The target is the flagellar protein FlhE from Yersinia: MLTCLSRRVLVGLFSIGILPLNAMASGSWVADDIGITQSVRGVAISAKPLQSPVALAQDNARIVSISWRYQLMSAAPDGLQVKLCTPTRCMPLEGGSGLSRGLAGEAAATQLTFIYFIAGKGRVNPPLQVINHQVIVNYR

The starting nanobody, numbered sequentially along the chain, is: EVQLVESGGGLVQPGRSLTLSCAASGFTFSISIMGWYRQAPGKQRELVAAIKNSRTHYADSVKGRFTISRDNAKNSIYLQMNSLRPEDTALYYCAAYINSENTLYWGQGTQVTVSS

Structure prediction before any mutation:
Amino acid sequence: MLTCLSRRVLVGLFSIGILPLNAMASGSWVADDIGITQSVRGVAISAKPLQSPVALAQDNARIVSISWRYQLMSAAPDGLQVKLCTPTRCMPLEGGSGLSRGLAGEAAATQLTFIYFIAGKGRVNPPLQVINHQVIVNYR
Amino acid sequence: EVQLVESGGGLVQPGRSLTLSCAASGFTFSISIMGWYRQAPGKQRELVAAIKNSRTHYADSVKGRFTISRDNAKNSIYLQMNSLRPEDTALYYCAAYINSENTLYWGQGTQVTVSS
Repeated sequence: MLTCLSRRVLVGLFSIGILPLNAMASGSWVADDIGITQSVRGVAISAKPLQSPVALAQDNARIVSISWRYQLMSAAPDGLQVKLCTPTRCMPLEGGSGLSRGLAGEAAATQLTFIYFIAGKGRVNPPLQVINHQVIVNYR
Repeated sequence: EVQLVESGGGLVQPGRSLTLSCAASGFTFSISIMGWYRQAPGKQRELVAAIKNSRTHYADSVKGRFTISRDNAKNSIYLQMNSLRPEDTALYYCAAYINSENTLYWGQGTQVTVSS
């Protein structure tokens, strides 16, 4: 959708020249996609990874925090555990939305994967259906 | 106002095919998640297929038999249903998820009945 133009590059020197600047401009990217469906307990399911829809200006940008949301079709089943992962580590997600620093320091250009797990054995009725999941990655 | 109008339902014999259509208006169609859901009597509404851009997702029970597609020029999605079975009998709903509103919108539904 929107690229934050002048503010990020921003750093348009006139306005920012009188404020302390971070070594890299603060920025963010947003991605969302269709979620998953899971009808059985005890089997983790990984969604397709999310990544920045645009190339980041700097390869060394690092995650500061992530605002996340996943929308369920029905009430969360008992035992639902959700985590958000880079290729190197995961953070658990509490509830259907939030803001976390659990992946701070990871590469901002990384892929992020939602992983869903329902504890226990047997089937889930109604099935877990994640209509949409989204990340907003704040980085520097 | 969001509107979703399904068509194409009907009575068909097992093994035959049917195509459902859904015309959408009132939102930015090209960036929304669109989907088909179905509800048989006495059962909960369940996902059949969803599409965002070129990405698709299908319920296990219909993989290989059903195909969802979209036409951004006509603001429409379609569901091609092949090899229909009696258990596919249901009221089929078009749905649109609008991310900026975090809201799922529904059509009125179109009945599909698969009977010998």

All structures and effects on binding described here are computer predictions, not measurements.

The first mutant makes two substitutions in the nanobody's CDR2, I51R and R55Y. I51 only grazes target I34, while R55 forms a salt bridge with target D33 and lies against the like-charged target K48. The mutant scores far below the starting design, which remains the baseline. No reliable binding pose emerges, so there are no new contacts to explain the drop.

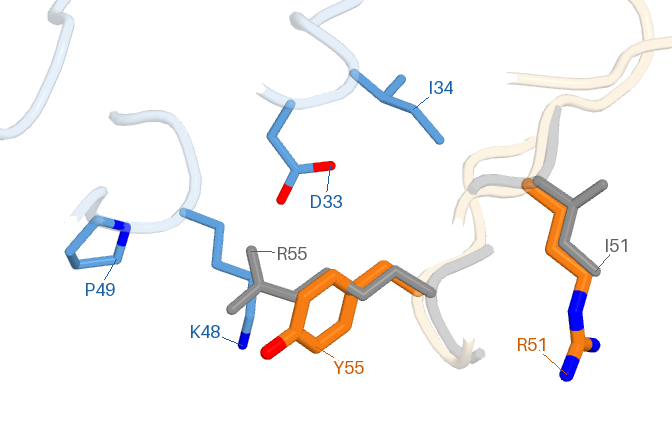
I51R and R55Y near target D33, I34 and K48, with old side chains gray, new ones orange and target residues blue. The close-ups each come from a single predicted structure, whose polar contacts are dashed; the text counts only contacts that most of the models share.

Next, R55N is paired with H57L. In CDR2, H57 rests on target I34 and I36 and hydrogen-bonds to target T37. This pair outperforms the start in silico and becomes the baseline. N55 hydrogen-bonds to both D33 and K48 of the target, and L57 lies against target I34, I36 and T37. A neutral amide may suit these neighbouring opposite charges better than arginine, which attracts one and repels the other, though either substitution could account for the gain.

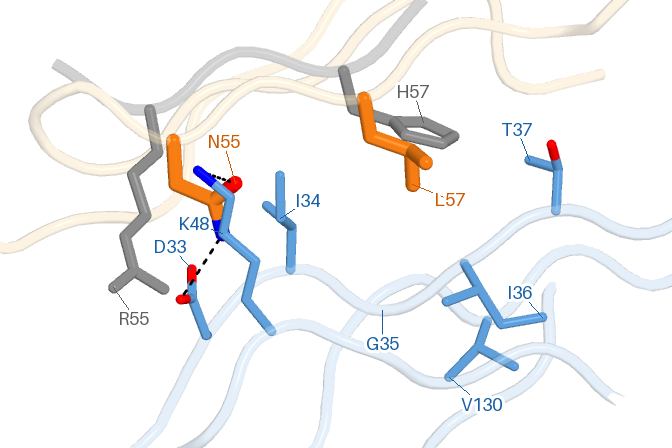
R55N and H57L with target D33, I34, I36, T37 and K48.

T28A changes a CDR1 residue with no lasting target contact, and Y97T replaces a CDR3 tyrosine that hydrogen-bonds to target R69 and leans on target N132. Together they are predicted to boost binding, and both are kept. A28 makes no steady contact either, but T97 hydrogen-bonds to target N132, and framework Y37 now reaches target I131. The shorter polar side chain may let the surfaces fit more closely.

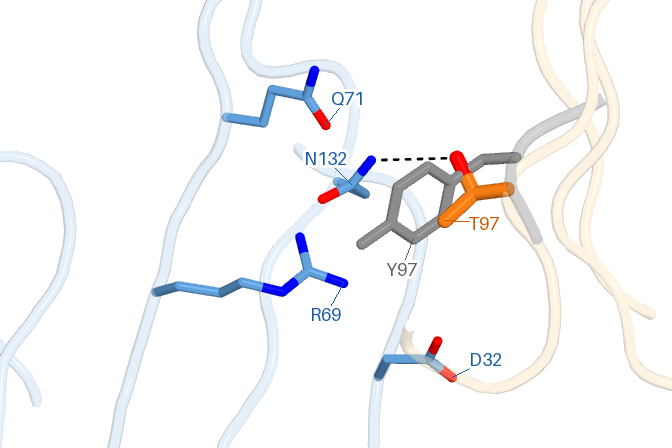
Y97T beside target R69, Q71 and N132.

I33Y and K52R come together. In CDR1, I33 sits against target D33 and I34. In CDR2, K52 holds target D32 through a salt bridge and a hydrogen bond to its backbone. The mutant underperforms the baseline badly in silico. It has no dependable pose; two larger side chains may crowd this target strand, but that is a guess.

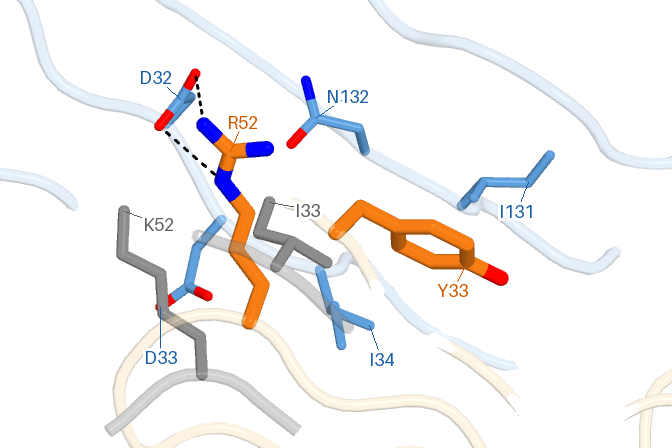
I33Y and K52R facing target D32, D33 and I34.

N55L and N102L swap two asparagines for leucine. N55 hydrogen-bonds to target D33 and K48, and N102 in CDR3 touches target R69. The swap is predicted to diminish binding sharply. L102 adds a backbone hydrogen bond with target Q71, but L55 keeps only packing contacts, and binder T97 loses its bond to target N132. Leaving charged target residues beside a nonpolar side chain is a plausible cost.

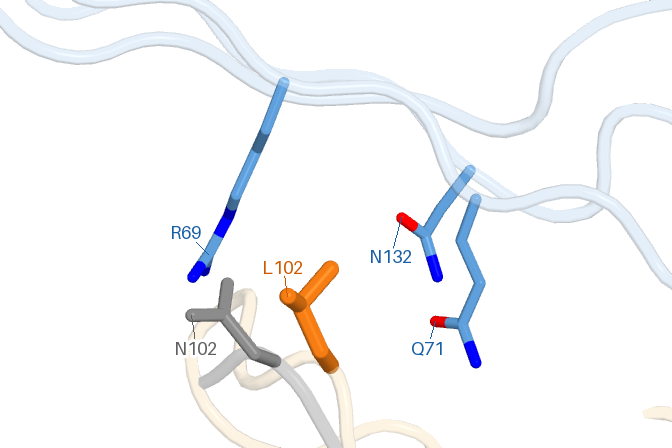
N102L near target R69, Q71 and N132.

Another mutant combines L57N with N102G. L57 covers target I34, I36 and T37, while N102 rests on target R69. It scores above the baseline, and both substitutions carry forward. N57 still touches target I36 and hydrogen-bonds to both the side chain and backbone of target T37, which also gains a backbone hydrogen bond with binder Y58. Since G102 hardly contacts the target, this polar network is the likelier explanation, although the two changes are not separated.

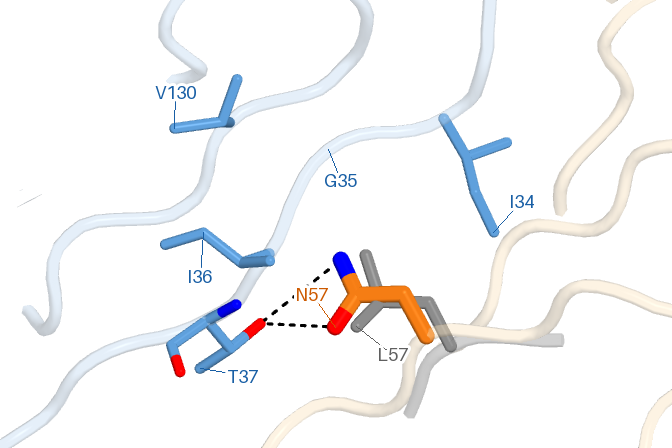
L57N along target I34, G35, I36 and T37.

N55G is tried with S100V. In the new baseline, N55 hydrogen-bonds to target D33 and touches target I34 and K48, and S100 in CDR3 has a backbone hydrogen bond with target R69. The result underperforms in silico. G55 merely brushes target I34, and V100 makes no stable contact. Either loss could matter, as glycine has no side chain to offer target D33 and the link to target R69 is gone.

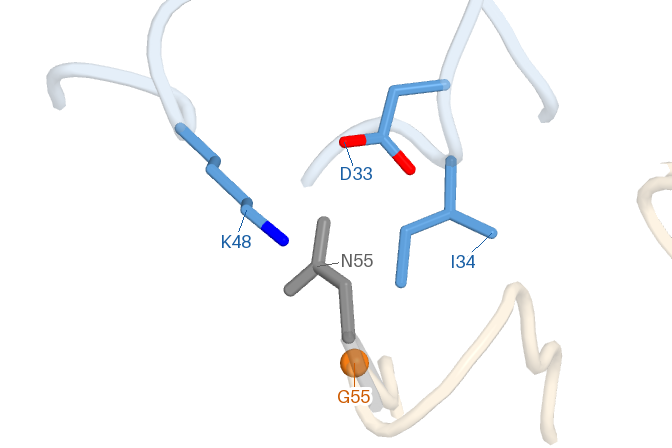
N55G next to target D33, I34 and K48.

A50Y and T56L both alter CDR2, where A50 sits against target I34 and T56 only skims it. This mutant scores far below the baseline and cannot be placed reliably on the target. A tyrosine ring may not fit the space that alanine's methyl group occupies.

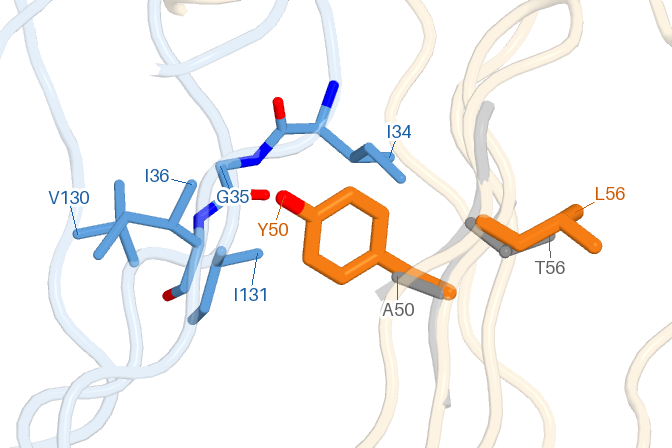
A50Y and T56L laid onto the earlier design's pose, near target I34, V130 and I131.

S100V returns, now with E101D. S100 has its backbone bond with target R69, which E101 hardly reaches. Predicted binding is essentially unchanged, so the baseline stays. Here V100 makes backbone hydrogen bonds with target R69 and Q134, and D101 remains peripheral. Backbone contacts can survive a change of side chain, and the tolerance of valine here suggests that N55G was the larger problem in the earlier pairing.

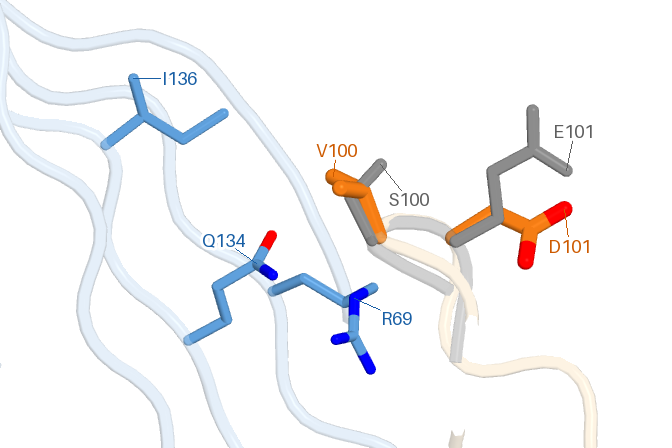
S100V and E101D with target R69 and Q134.

K52R and N55Y change the residues that bond to target D32 and D33, respectively. The pair is predicted to diminish binding greatly. R52 preserves the salt bridge and backbone bond with target D32, but Y55 touches only target K48. Binder A50, Y58 and T97 also lose contacts, suggesting that the added bulk shifts the wider interface.

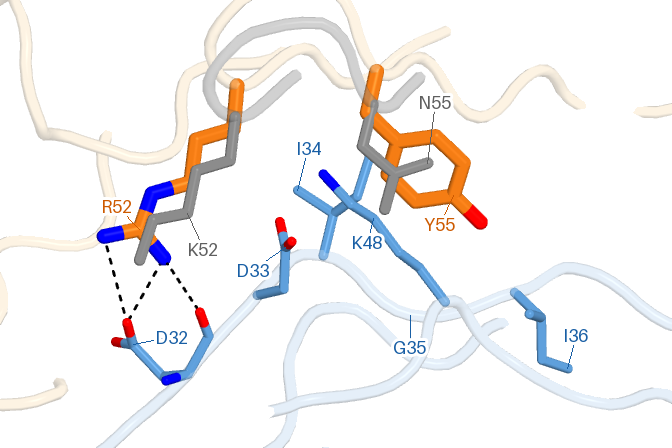
K52R and N55Y beside target D32, D33, I34 and K48.

In the mutant with N57S and S100D, the replaced residues are the asparagine bonded to target T37 and the serine with a backbone bond to target R69. It scores below the baseline. D100 keeps that backbone bond, whereas S57 makes only glancing contacts and binder Y58 loses its bond with target T37. Serine is probably too short to maintain the amide's network.

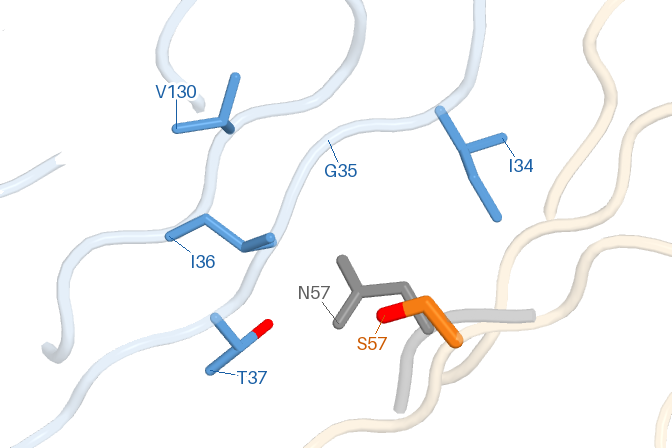
N57S near target I34, G35 and T37.

N55Y and N57Y put aromatic rings in place of the amides that bond to target D33 and T37. In silico, this underperforms the baseline by a wide margin. With no trustworthy pose, the reason is uncertain, but tyrosine may be too large to reproduce those close polar contacts.

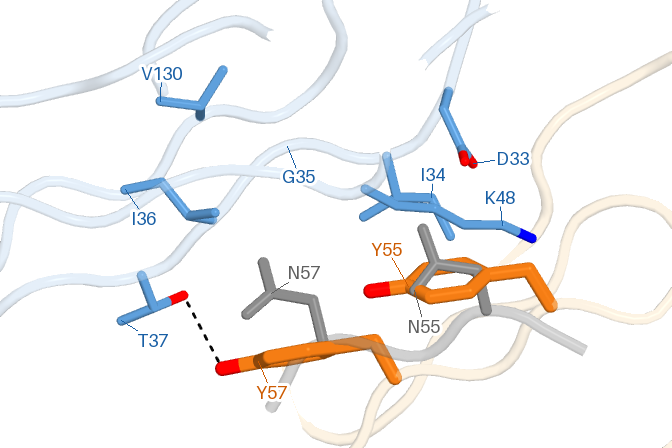
N55Y and N57Y with target D33, I36, T37 and K48.

N55R restores the original arginine opposite target D33 and K48, while E101A trims a residue that scarcely meets target R69. The combination is predicted to diminish binding. R55 regains its salt bridge with target D33, A101 stays peripheral, and binder I33 loses contact with target D32. Repulsion from target K48 may offset the salt bridge, though removing the charge on E101 could contribute.

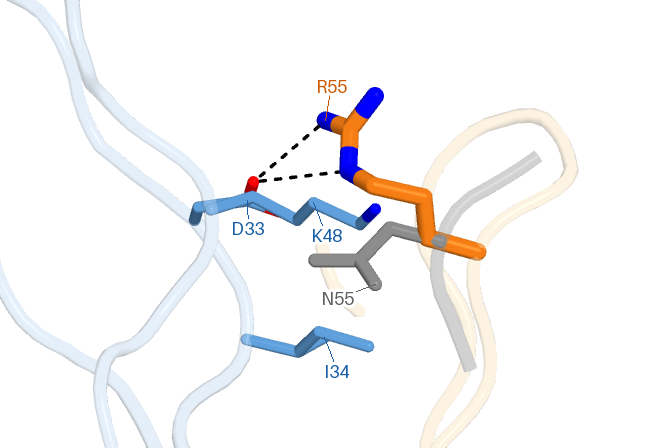
N55R facing target D33, I34 and K48.

N55K comes with G102Y. N55 bonds to target D33, and G102 lies just within reach of target R69, Q71 and N132. This mutant scores far below the baseline. K55 forms a salt bridge with target D33, and Y102 lies on target R69 and Q71, with a backbone bond to the latter. However, the backbone bonds linking target T37 to binder N57 and Y58 disappear. The new contacts apparently do not make up for that disruption.

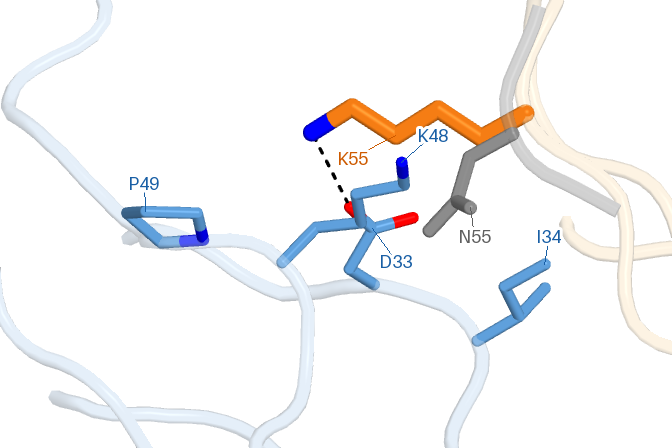
N55K beside target D33, I34 and K48.

A50F and I51T alter adjacent residues, the first resting on target I34 and the second only brushing it. They are predicted to diminish binding severely, and no convincing pose is found. As with A50Y, a ring at position 50 may be too large, although I51T could also disturb the nanobody's own packing.

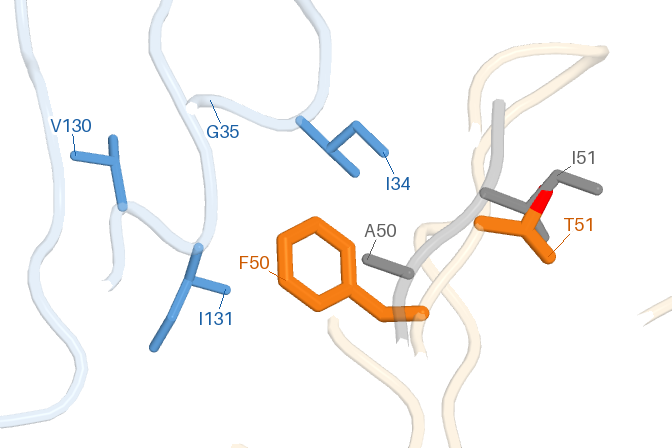
A50F and I51T near target I34, V130 and I131.

N55R and N57L bring back two earlier residues in place of the asparagines bonded to target D33 and T37. The mutant underperforms the baseline in silico. R55 again pairs with target D33, and L57 spreads over target G35, I36 and T37, but binder A50 and Y58 lose their contacts. Leucine's side chain cannot hydrogen-bond to target T37, which likely adds to any cost of placing arginine near target K48.

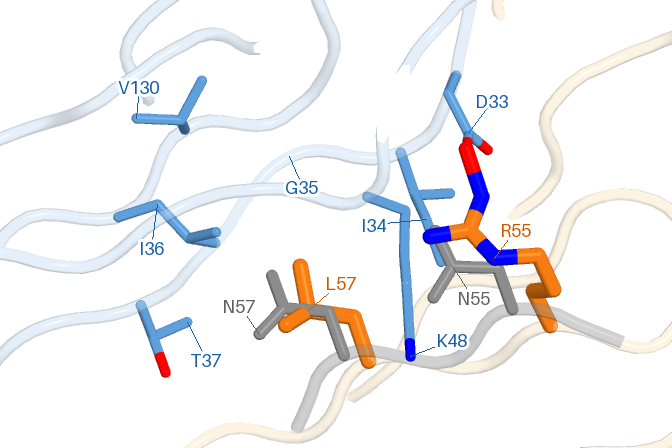
N55R and N57L with target D33, G35, I36, T37 and K48.

A50Y is combined with L104N. Both old residues make hydrophobic contacts, A50 with target I34 and L104, in CDR3, with target I131. The pair scores far below the baseline and yields no reliable pose. Crowding at position 50 would fit the other aromatic mutants there, but a polar asparagine against target I131 may also hurt.

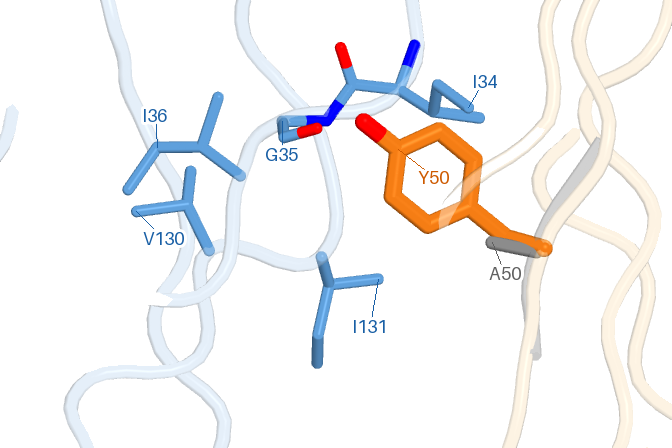
A50Y laid onto the earlier design's pose, beside target I34, V130 and I131.

The best design overall carries T28A, R55N, H57N, Y97T and N102G. It scores far above the start in silico, with a confidently predicted interface. Its sequence is: EVQLVESGGGLVQPGRSLTLSCAASGFAFSISIMGWYRQAPGKQRELVAAIKNSNTNYADSVKGRFTISRDNAKNSIYLQMNSLRPEDTALYYCAATINSEGTLYWGQGTQVTVSS

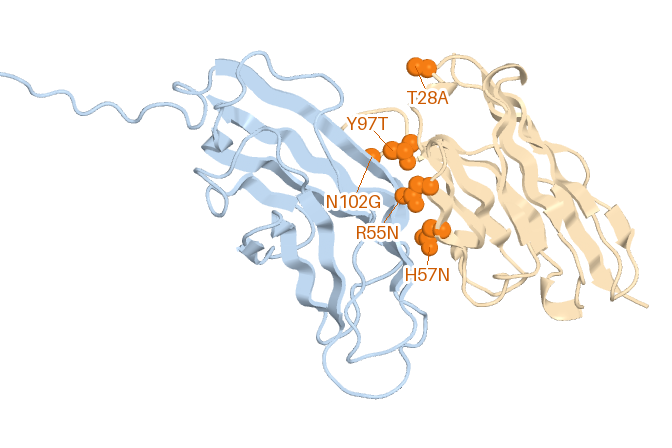
The whole final complex, with the target pale blue, the binder pale orange and side chains that differ from the start as orange spheres.

The predictions favor a binder whose CDR2 fits closely along the target strand from D32 to T37. That means lysine at binder position 52 to pair with target D32, asparagine at 55 to hydrogen-bond to target D33 without repelling target K48, and asparagine at 57 to bond to target T37 alongside the backbone contact from binder Y58. Binder I33 and the small A50 supply nonpolar cover for target I34.

Elsewhere, the favored design has a short polar residue at binder position 97 for target N132, a backbone bond from position 100 to target R69, and a hydrophobic L104 against target I131. Framework Y37 and R45 rest on target M73. Binder positions 100 and 101 appear to tolerate modest changes, and 102 needs no side chain.

The predictions disfavor aromatic residues at binder positions 50 and 55, a positive charge at 55, and loss of the hydrogen bonds to target T37. Mutants with arginine at 52 or a bulky residue at 102 also fare poorly. Because every mutant carries two substitutions, these preferences are inferred from patterns, but they point toward compact, well-placed hydrogen-bonding side chains over extra bulk or an additional salt bridge.